Scientist: How can an antibody cover a site that mixes greasy helical side chains with acidic and basic groups? The target is an HTH MarR-type domain-containing protein from the Terrabacteria group, and the binder is an Fv.

Target: MERNLSLNLHVLTARLDRAADRILRTEHNVSYSRFVALTMVGELGASTQRTLAEYLGVTEPSVSRMTAVLASDGLLDVQPDPVGGNRRRLSLTDEGKRLVATIQQSLEDRLAGLVARSGVPYDEYAEHTARLLSTFDRLEQEAGR

Starting design: VH: EVQLVESGGGLIQPGGSLRLSCVVSGFSIGWKFMSWIRQAPGKGLEWVSVIVVLNKTFYADSVKGRFTISRDSSQNTLYLQMNSLRAEDTAVYYCARGQKQLNAWGQGTLVTVSS VL: DIQMTQSPSPLSASVGDRVTITCQASQDISLNLNWYQQKPGKAPKLLIHDASKLQAGVPSRFSGSGSGTDFTFTISSLQPEDIATYYCQQGYTAPVTFGGGTKVEIK

Here is the predicted structure of the unmutated complex.
Amino acid sequence: MERNLSLNLHVLTARLDRAADRILRTEHNVSYSRFVALTMVGELGASTQRTLAEYLGVTEPSVSRMTAVLASDGLLDVQPDPVGGNRRRLSLTDEGKRLVATIQQSLEDRLAGLVARSGVPYDEYAEHTARLLSTFDRLEQEAGR
Amino acid sequence: EVQLVESGGGLIQPGGSLRLSCVVSGFSIGWKFMSWIRQAPGKGLEWVSVIVVLNKTFYADSVKGRFTISRDSSQNTLYLQMNSLRAEDTAVYYCARGQKQLNAWGQGTLVTVSS
Amino acid sequence: DIQMTQSPSPLSASVGDRVTITCQASQDISLNLNWYQQKPGKAPKLLIHDASKLQAGVPSRFSGSGSGTDFTFTISSLQPEDIATYYCQQGYTAPVTFGGGTKVEIK
């Protein structure tokens, strides 16, 4: 039995990401990264491409390309800002809202199912991973001061 | 019915640490933006921190490096770990849903930092 | 950071009066301005988002207007239950920032 924690966490995370992306592309015709972007827009409300880029941690040109595709797919509204200039306001369409809610529920259910089949205690595992993430965030803040 | 209930406030000496909790009911916090806002006694409102999708976090400059926001979606609970506390951190701390629009608020928990 | 300046503070008015509160942003924030009501000892409550859009359940006597840098909050006919401090807040860029508040009192 391989018990290398570091290797296993990397492999598990990579497999989860690939499985989620494949499920989303197959069942919903959207990549995982685009789903995350749609979720961000829904939570930000009517916001700008610059704000979305900031929250996603990507470049504005990358967001511009992504939002254009999502608008073409009928998932996102991109409107001129009524105050003017070149600013754009982003919001979800009704189809975008339904898609985001559906995917969020599906991903939550699938992970819970995986954990249940493994016999791993969900609450204990969730606490341990959250604690590691919190510690990691604290260390990065201290280093980047 | 949406409820946010903060706890963990109290009296602490400068340099001390405190962990605030916010238990949420009526919606799942896992994919939501969740914020901490504070209000010093008799003063206005100041945004402190937000946790967003994929647990990315943002902080006000006044608390960066000292405060850590986190959440446990399985318990539907938001946290604020406050380290190296200063007198100017004395405030009522609110948890709230959102960031750009704060559309649900708890009733707050008082943190007092005093010698 | 974007500074938000509210006026007047404080404000006294009689029941039935039209009350107007203004909020000025230090830079253009388009329509990204929210209004909150905070009653004594209570948490703030979002009343208006995106300058003029009322939250569900908010009485129609409350309204908001403006864009860019200058915003106005109006209570068309002040009621006793409207005694509170009112805050504007910009949602245009991080960090979100609040005005200093306007305490509304009944004469």
């Amino acid at each position: 039995m391989e018990r290398n924690l570091s290797l296993n966490l990397h492999v598990l995370t990579a497999r989860l990401d690939r499985a989620a992306d494949r499920i989303l592309r197959t069942e919903h015709n959207v990549s995982y990264s685009r789903f995350v972007a749609l979720t961000m827009v829904g939570e930000l409300g009517a916001s700008t491409q610059r704000t979305l880029a900031e929250y996603l941690g990507v470049t504005e040109p990358s967001v511009s390309r992504m939002t254009a595709v999502l608008a073409s797919d009928g998932l996102l509204d991109v409107q001129p800002d009524p105050v003017g200039g070149n600013r754009r306001r982003l919001s979800l369409t009704d189809e975008g809202k339904r898609l985001v809610a559906t995917i969020q529920q599906s991903l939550e259910d699938r992970l819970a199912g995986l954990v249940a089949r493994s016999g791993v205690p969900y609450d204990e595992y969730a606490e341990h991973t959250a604690r590691l993430l919190s510690t990691f965030d604290r260390l990065e803040q201290e280093a980047g001061r | 019915e949406v409820q946010l209930v903060e706890s963990g406030g109290g009296l602490i000496q400068p340099g001390g640490s405190l962990r605030l909790s916010c238990v949420v009911s009526g919606f799942s916090i896992g994919w939501k933006f969740m914020s901490w806002i504070r209000q010093a006694p008799g003063k206005g409102l100041e945004w402190v921190s937000v946790i967003v999708v994929l647990n990315k976090t943002f902080y006000a400059d006044s608390v960066k490096g000292r405060f850590t926001i986190s959440r446990d979606s399985s318990q539907n609970t938001l946290y604020l770990q406050m380290n190296s506390l200063r007198a100017e951190d004395t405030a009522v701390y609110y948890c709230a849903r959102g960031q750009k629009q704060l559309n649900a608020w708890g009733q707050g928990t008082l943190v007092t930092v005093s010698s | 950071d974007i500074q938000m300046t509210q006026s007047p503070s404080p404000l006294s008015a009689s029941v039935g009066d039209r009350v107007t509160i203004t909020c000025q942003a230090s830079q253009d924030i388009s329509l990204n301005l929210n209004w909150y009501q905070q009653k004594p000892g209570k948490a703030p409550k979002l009343l208006i988002h995106d300058a003029s859009k009322l939250q569900a359940g908010v009485p129609s006597r409350f309204s908001g207007s403006g864009s860019g840098t200058d915003f106005t909050f109006t209570i068309s006919s002040l009621q006793p239950e409207d005694i509170a401090t009112y805050y504007c807040q910009q949602g245009y860029t991080a960090p979100v920032t609040f005005g200093g508040g306007t305490k509304v009192e009944i004469k």

Colleague: It has to bury the nonpolar surface while leaving the charges with partners or water. All structures and outcomes here are computed predictions, untested by experiment. Binder residues are marked heavy or light, and numbering runs sequentially along each chain.

Scientist: In the first trial, does heavy L54W hurt predicted binding?

Colleague: No, it is essentially unchanged. In CDR-H2, leucine rests against target V36, and tryptophan also reaches Y32. The extra contact brings no evident benefit, so the starting design remains the parent.

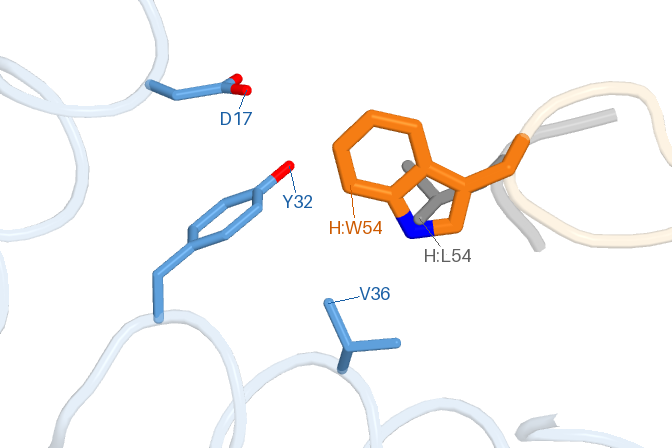
Heavy L54W near target Y32 and V36, with the old side chain gray, the new one orange and target residues blue. Each close-up shows one of several predicted models, with close polar atoms joined by dashes; only those that persist from model to model count as bonds in the text.

Scientist: Does heavy K32N/Q99D reduce the modelled hold?

Colleague: Yes, greatly. In the parent, heavy K32 forms a salt bridge with target E43, and heavy Q99 hydrogen-bonds to target Y55. The variant cannot be placed reliably. Removing a positive charge and adding a negative one may be unfavorable near E43, but the mutations aren't separated.

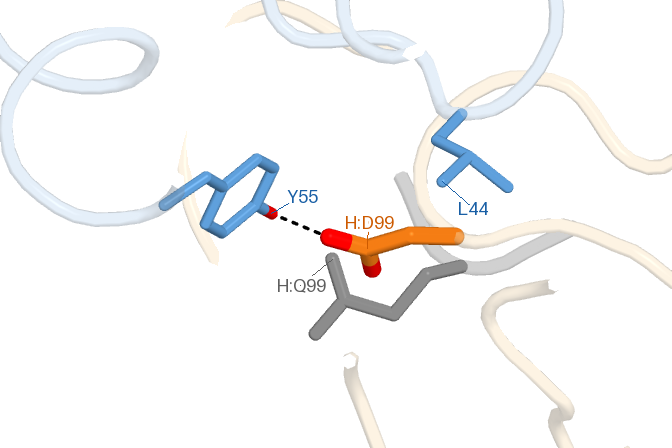
Heavy Q99D near target L44 and Y55.

Scientist: Does heavy F33W weaken or strengthen the predicted association?

Colleague: It weakens it sharply. This CDR-H1 phenylalanine nestles among target M40, E43, L44 and Y55, with a backbone hydrogen bond to E43. Tryptophan gives no dependable pose, perhaps because its larger ring is hard to accommodate.

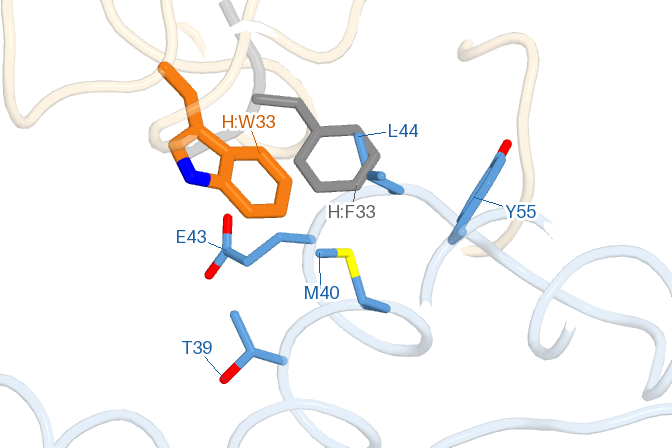
Heavy F33W among target M40, E43, L44 and Y55.

Scientist: Heavy W31T/light Y92Q: keep or toss?

Colleague: Toss; predicted binding is far worse. Heavy W31 lies against target F35, T39 and Q104 and hydrogen-bonds to E108, while light Y92 only grazes target T51 and R87. The variant's placement is uncertain. Losing the broad indole is a plausible cause, though both aromatics go together.

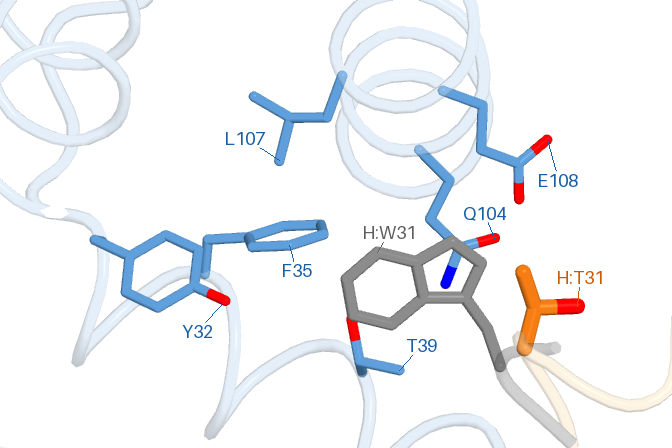
Heavy W31T, laid onto the parent's pose, near target F35, T39, Q104 and E108.

Scientist: Characterise the outcome of heavy F33L/light L31I.

Colleague: Predicted binding is about unchanged, so the parent stays. Heavy L33 keeps target E43 and L44 but gives up M40 and Y55. Light I31 keeps target P82 and adds R89, while heavy K100 comes near that arginine's like charge. Gains and losses may cancel.

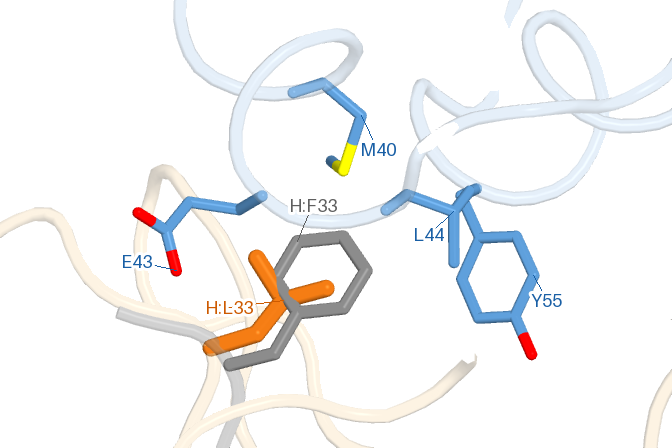
Heavy F33L among target M40, E43, L44 and Y55.

Scientist: Would heavy Q99V/light V96I hurt the grip?

Colleague: No, it is predicted to improve it, and this becomes the parent. Heavy V99, in CDR-H3, still touches target Y55 without the hydrogen bond, and neither residue at light 96 makes steady contact. The benefit may be indirect: heavy R97 gains a salt bridge to target E43, and heavy K100 bonds to the target's A46 backbone. However, that lysine sits near target R89, which loses its bond to light N32.

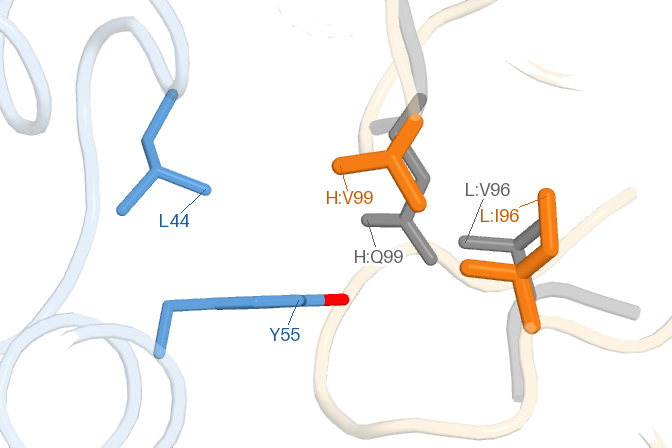
Heavy Q99V/light V96I with target L44 and Y55.

Scientist: Does heavy K100N hurt predicted binding?

Colleague: No, it helps, and is carried forward. Asparagine trades the bond to target A46 for packing and a backbone bond at L44. Removing a positive charge beside target R89 probably relieves repulsion, and light S30 and N32 now hydrogen-bond to that arginine. Light Y92 also bonds to target R87, although heavy V99 slips away from target Y55.

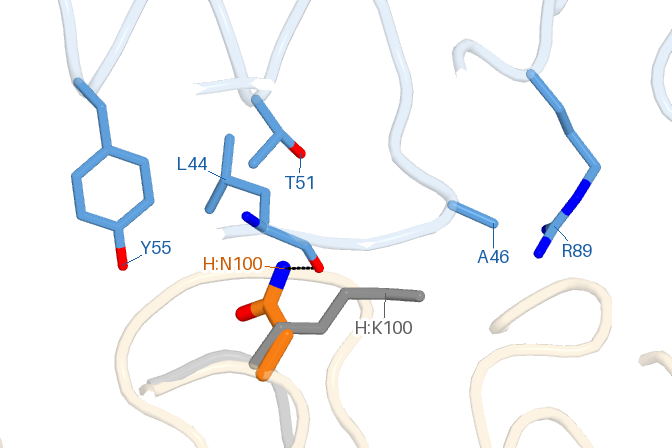
Heavy K100N near target L44, A46 and R89.

Scientist: Does heavy V53W/light D28Q loosen the modelled hold?

Colleague: Yes, severely. Heavy V53 fits against target T39 and M40; tryptophan shifts to V36 and M40, and heavy L54 loses target V36. Light Q28 touches target V83 but lacks aspartate's salt bridge to R87. Crowding, lost charge pairing or both could be responsible.

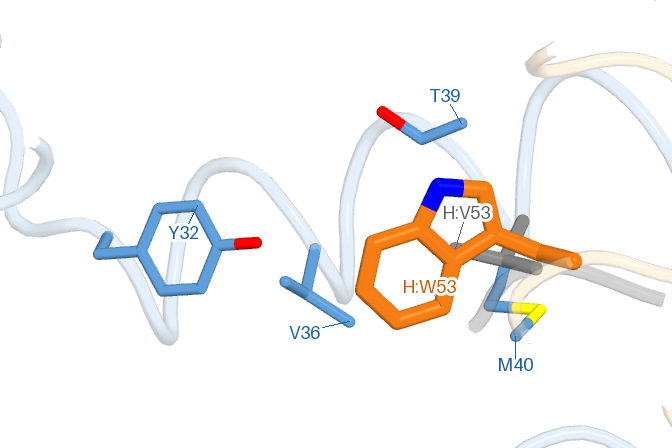
Heavy V53W near target V36, T39 and M40.

Scientist: Does light G91S weaken or strengthen the predicted association?

Colleague: It does neither appreciably, and isn't kept. Serine in CDR-L3 brushes target T51, where glycine has no steady contact. Hydrogen bonds from light S30 to target R89 and light Y92 to target R87 disappear, suggesting that these are dispensable here.

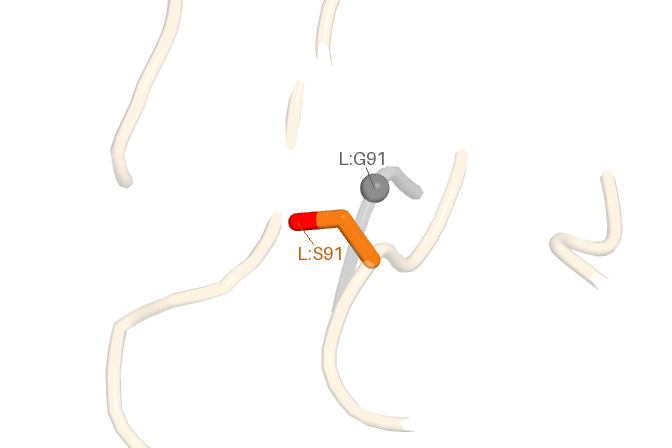
Light G91S, with no target residue close enough to draw.

Scientist: Heavy V53L/N100R: keep or toss?

Colleague: Toss; computed binding worsens greatly. Heavy R100 adds contacts with target A46 and S47, but restores positive charge beside R89, which loses its bond to light S30. Heavy L53 reaches target V36 as heavy L54 loses it. Repulsion or crowding may outweigh the added contacts.

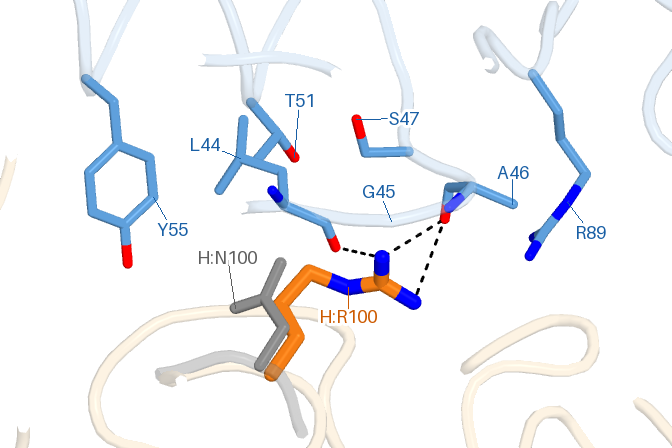
Heavy N100R near target L44, A46, S47 and R89.

Scientist: What is the outcome of heavy Q101S/light S30K?

Colleague: Badly impaired predicted binding. Heavy Q101 only skims target G45 and A46, whereas light S30, in CDR-L1, hydrogen-bonds to target D81 and R89. Lysine might be repelled by the nearby arginines, but with paired mutations and no trustworthy pose, that is conjecture.

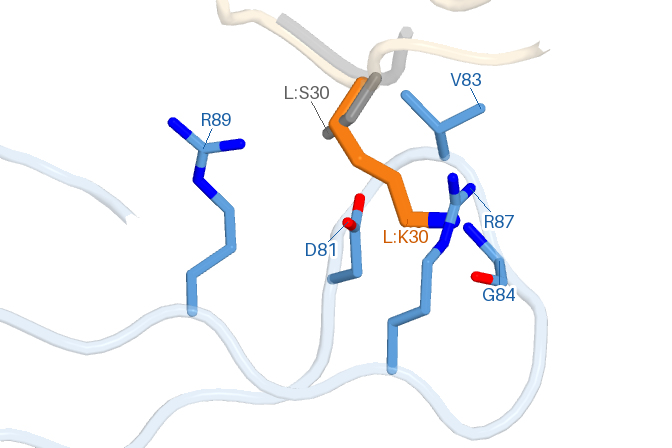
Light S30K, laid onto the parent's pose, near target D81, R87 and R89.

Scientist: Would heavy W31G/light D28G hurt the grip?

Colleague: Yes, it is expected to weaken greatly. Heavy G31 forfeits the indole's packing against target F35, Q104 and L107 and its bond to E108. Light G28 loses the salt bridge to target R87, and light S30 lets go of target R89. Either missing side chain could be costly.

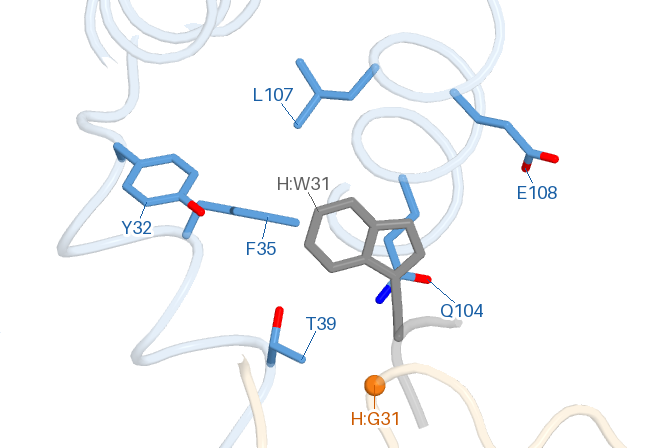
Heavy W31G near target F35, Q104, L107 and E108.

Scientist: Does heavy V99N/light P95R hurt predicted binding?

Colleague: No, it helps, giving a new parent. Heavy N99 hydrogen-bonds to target Y55, which valine only grazes. Light R95 just reaches target E54, where proline has no steady contact. Light A94 now settles against target E54 and Y55, and heavy K56 bonds to that tyrosine's backbone. The whole patch seems to fit better, though neither mutation can take sole credit.

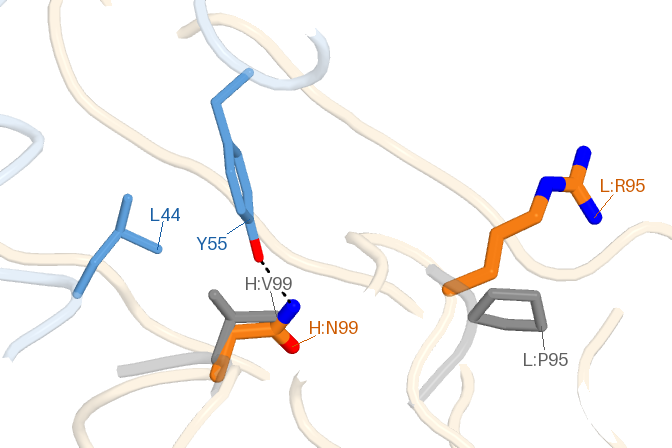
Heavy V99N/light P95R with target L44 and Y55.

Scientist: Does heavy F33A/L54F reduce the modelled hold?

Colleague: Yes, it is reduced. Heavy A33 retains only a glancing contact with target L44, and heavy W31 loses target T39 and L107. Heavy F54 meets target Y32 and V36 just as leucine does in this parent, so the space left by alanine is the likelier cause.

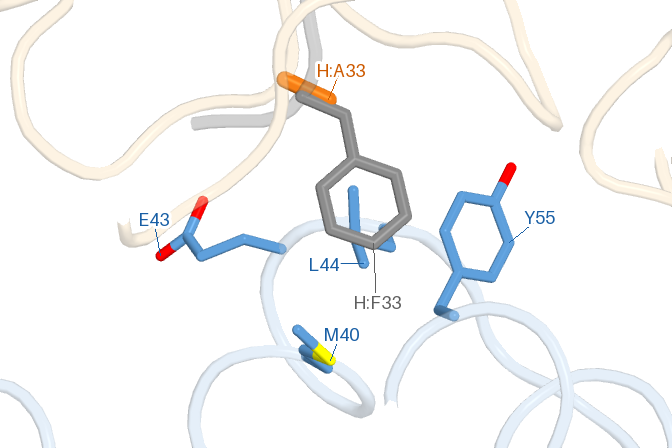
Heavy F33A among target M40, E43, L44 and Y55.

Scientist: Does light D50S/R95K weaken or strengthen the predicted association?

Colleague: Neither, so the parent stands. Light D50, in CDR-L2, starts out salt-bridged to target R89 but by now hardly touches it, so serine probably sacrifices little. Light K95 makes no steady contact, and light A94 loses its packing against target E54 without evident cost.

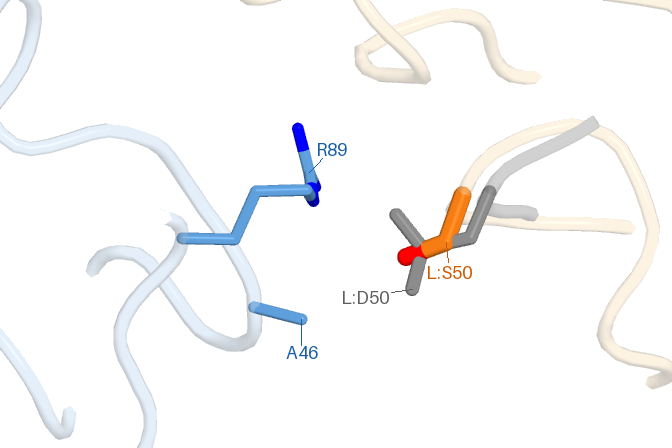
Light D50S near target A46 and R89.

Scientist: Heavy F33W/light Y92N: keep or toss?

Colleague: Toss; predicted binding falls steeply. Heavy W33 keeps phenylalanine's contacts, but target E43 switches its salt bridge from heavy R97 to heavy K32. Light N92 keeps a backbone bond to target T51 while losing tyrosine's packing against T48 and R50 and its bond to R87. That may contribute, although the tryptophan is also damaging alone in an earlier parent.

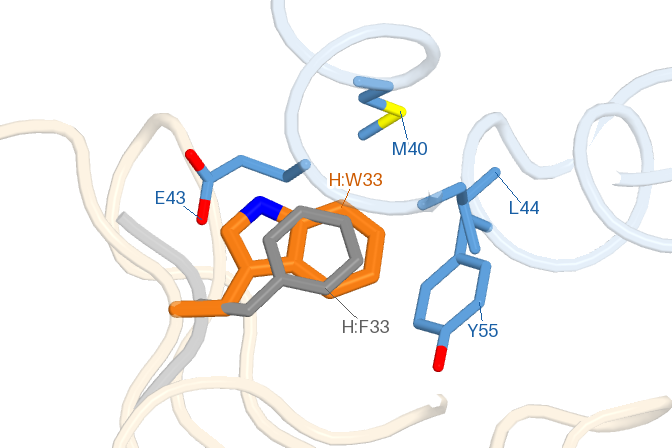
Heavy F33W among target M40, E43, L44 and Y55.

Scientist: Which design comes out best?

Colleague: The one carrying heavy Q99N/K100N and light P95R/V96I. It is predicted to bind far better than the start, with a confidently modelled interface.

Final design: VH: EVQLVESGGGLIQPGGSLRLSCVVSGFSIGWKFMSWIRQAPGKGLEWVSVIVVLNKTFYADSVKGRFTISRDSSQNTLYLQMNSLRAEDTAVYYCARGNNQLNAWGQGTLVTVSS VL: DIQMTQSPSPLSASVGDRVTITCQASQDISLNLNWYQQKPGKAPKLLIHDASKLQAGVPSRFSGSGSGTDFTFTISSLQPEDIATYYCQQGYTARITFGGGTKVEIK

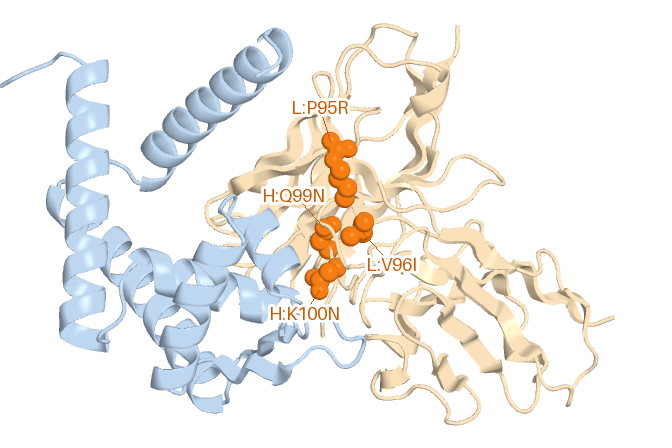
The final complex, with the target pale blue, the binder pale orange and side chains that differ from the start as orange spheres.

Scientist: What does this target want from a binder?

Colleague: On its helices, the predictions favor nonpolar side chains of matched size: tryptophan at heavy 31, phenylalanine at heavy 33 and compact valine at heavy 53. Leucine at heavy 33 is tolerated in one pairing, and heavy 54 accepts more bulk without benefit. Beside target L44 and Y55, they favor neutral asparagines at heavy 99 and 100, with heavy R97 pairing with target E43. Around target R87 and R89, they favor aspartate at light 28, small hydrogen-bonding residues at light 30 and 32, and tyrosine at light 92.

Many of these preferences rest on contacts or paired mutations. The clearest predicted things to avoid, each backed by a single mutation, are tryptophan at heavy 33 and positive charge at heavy 100.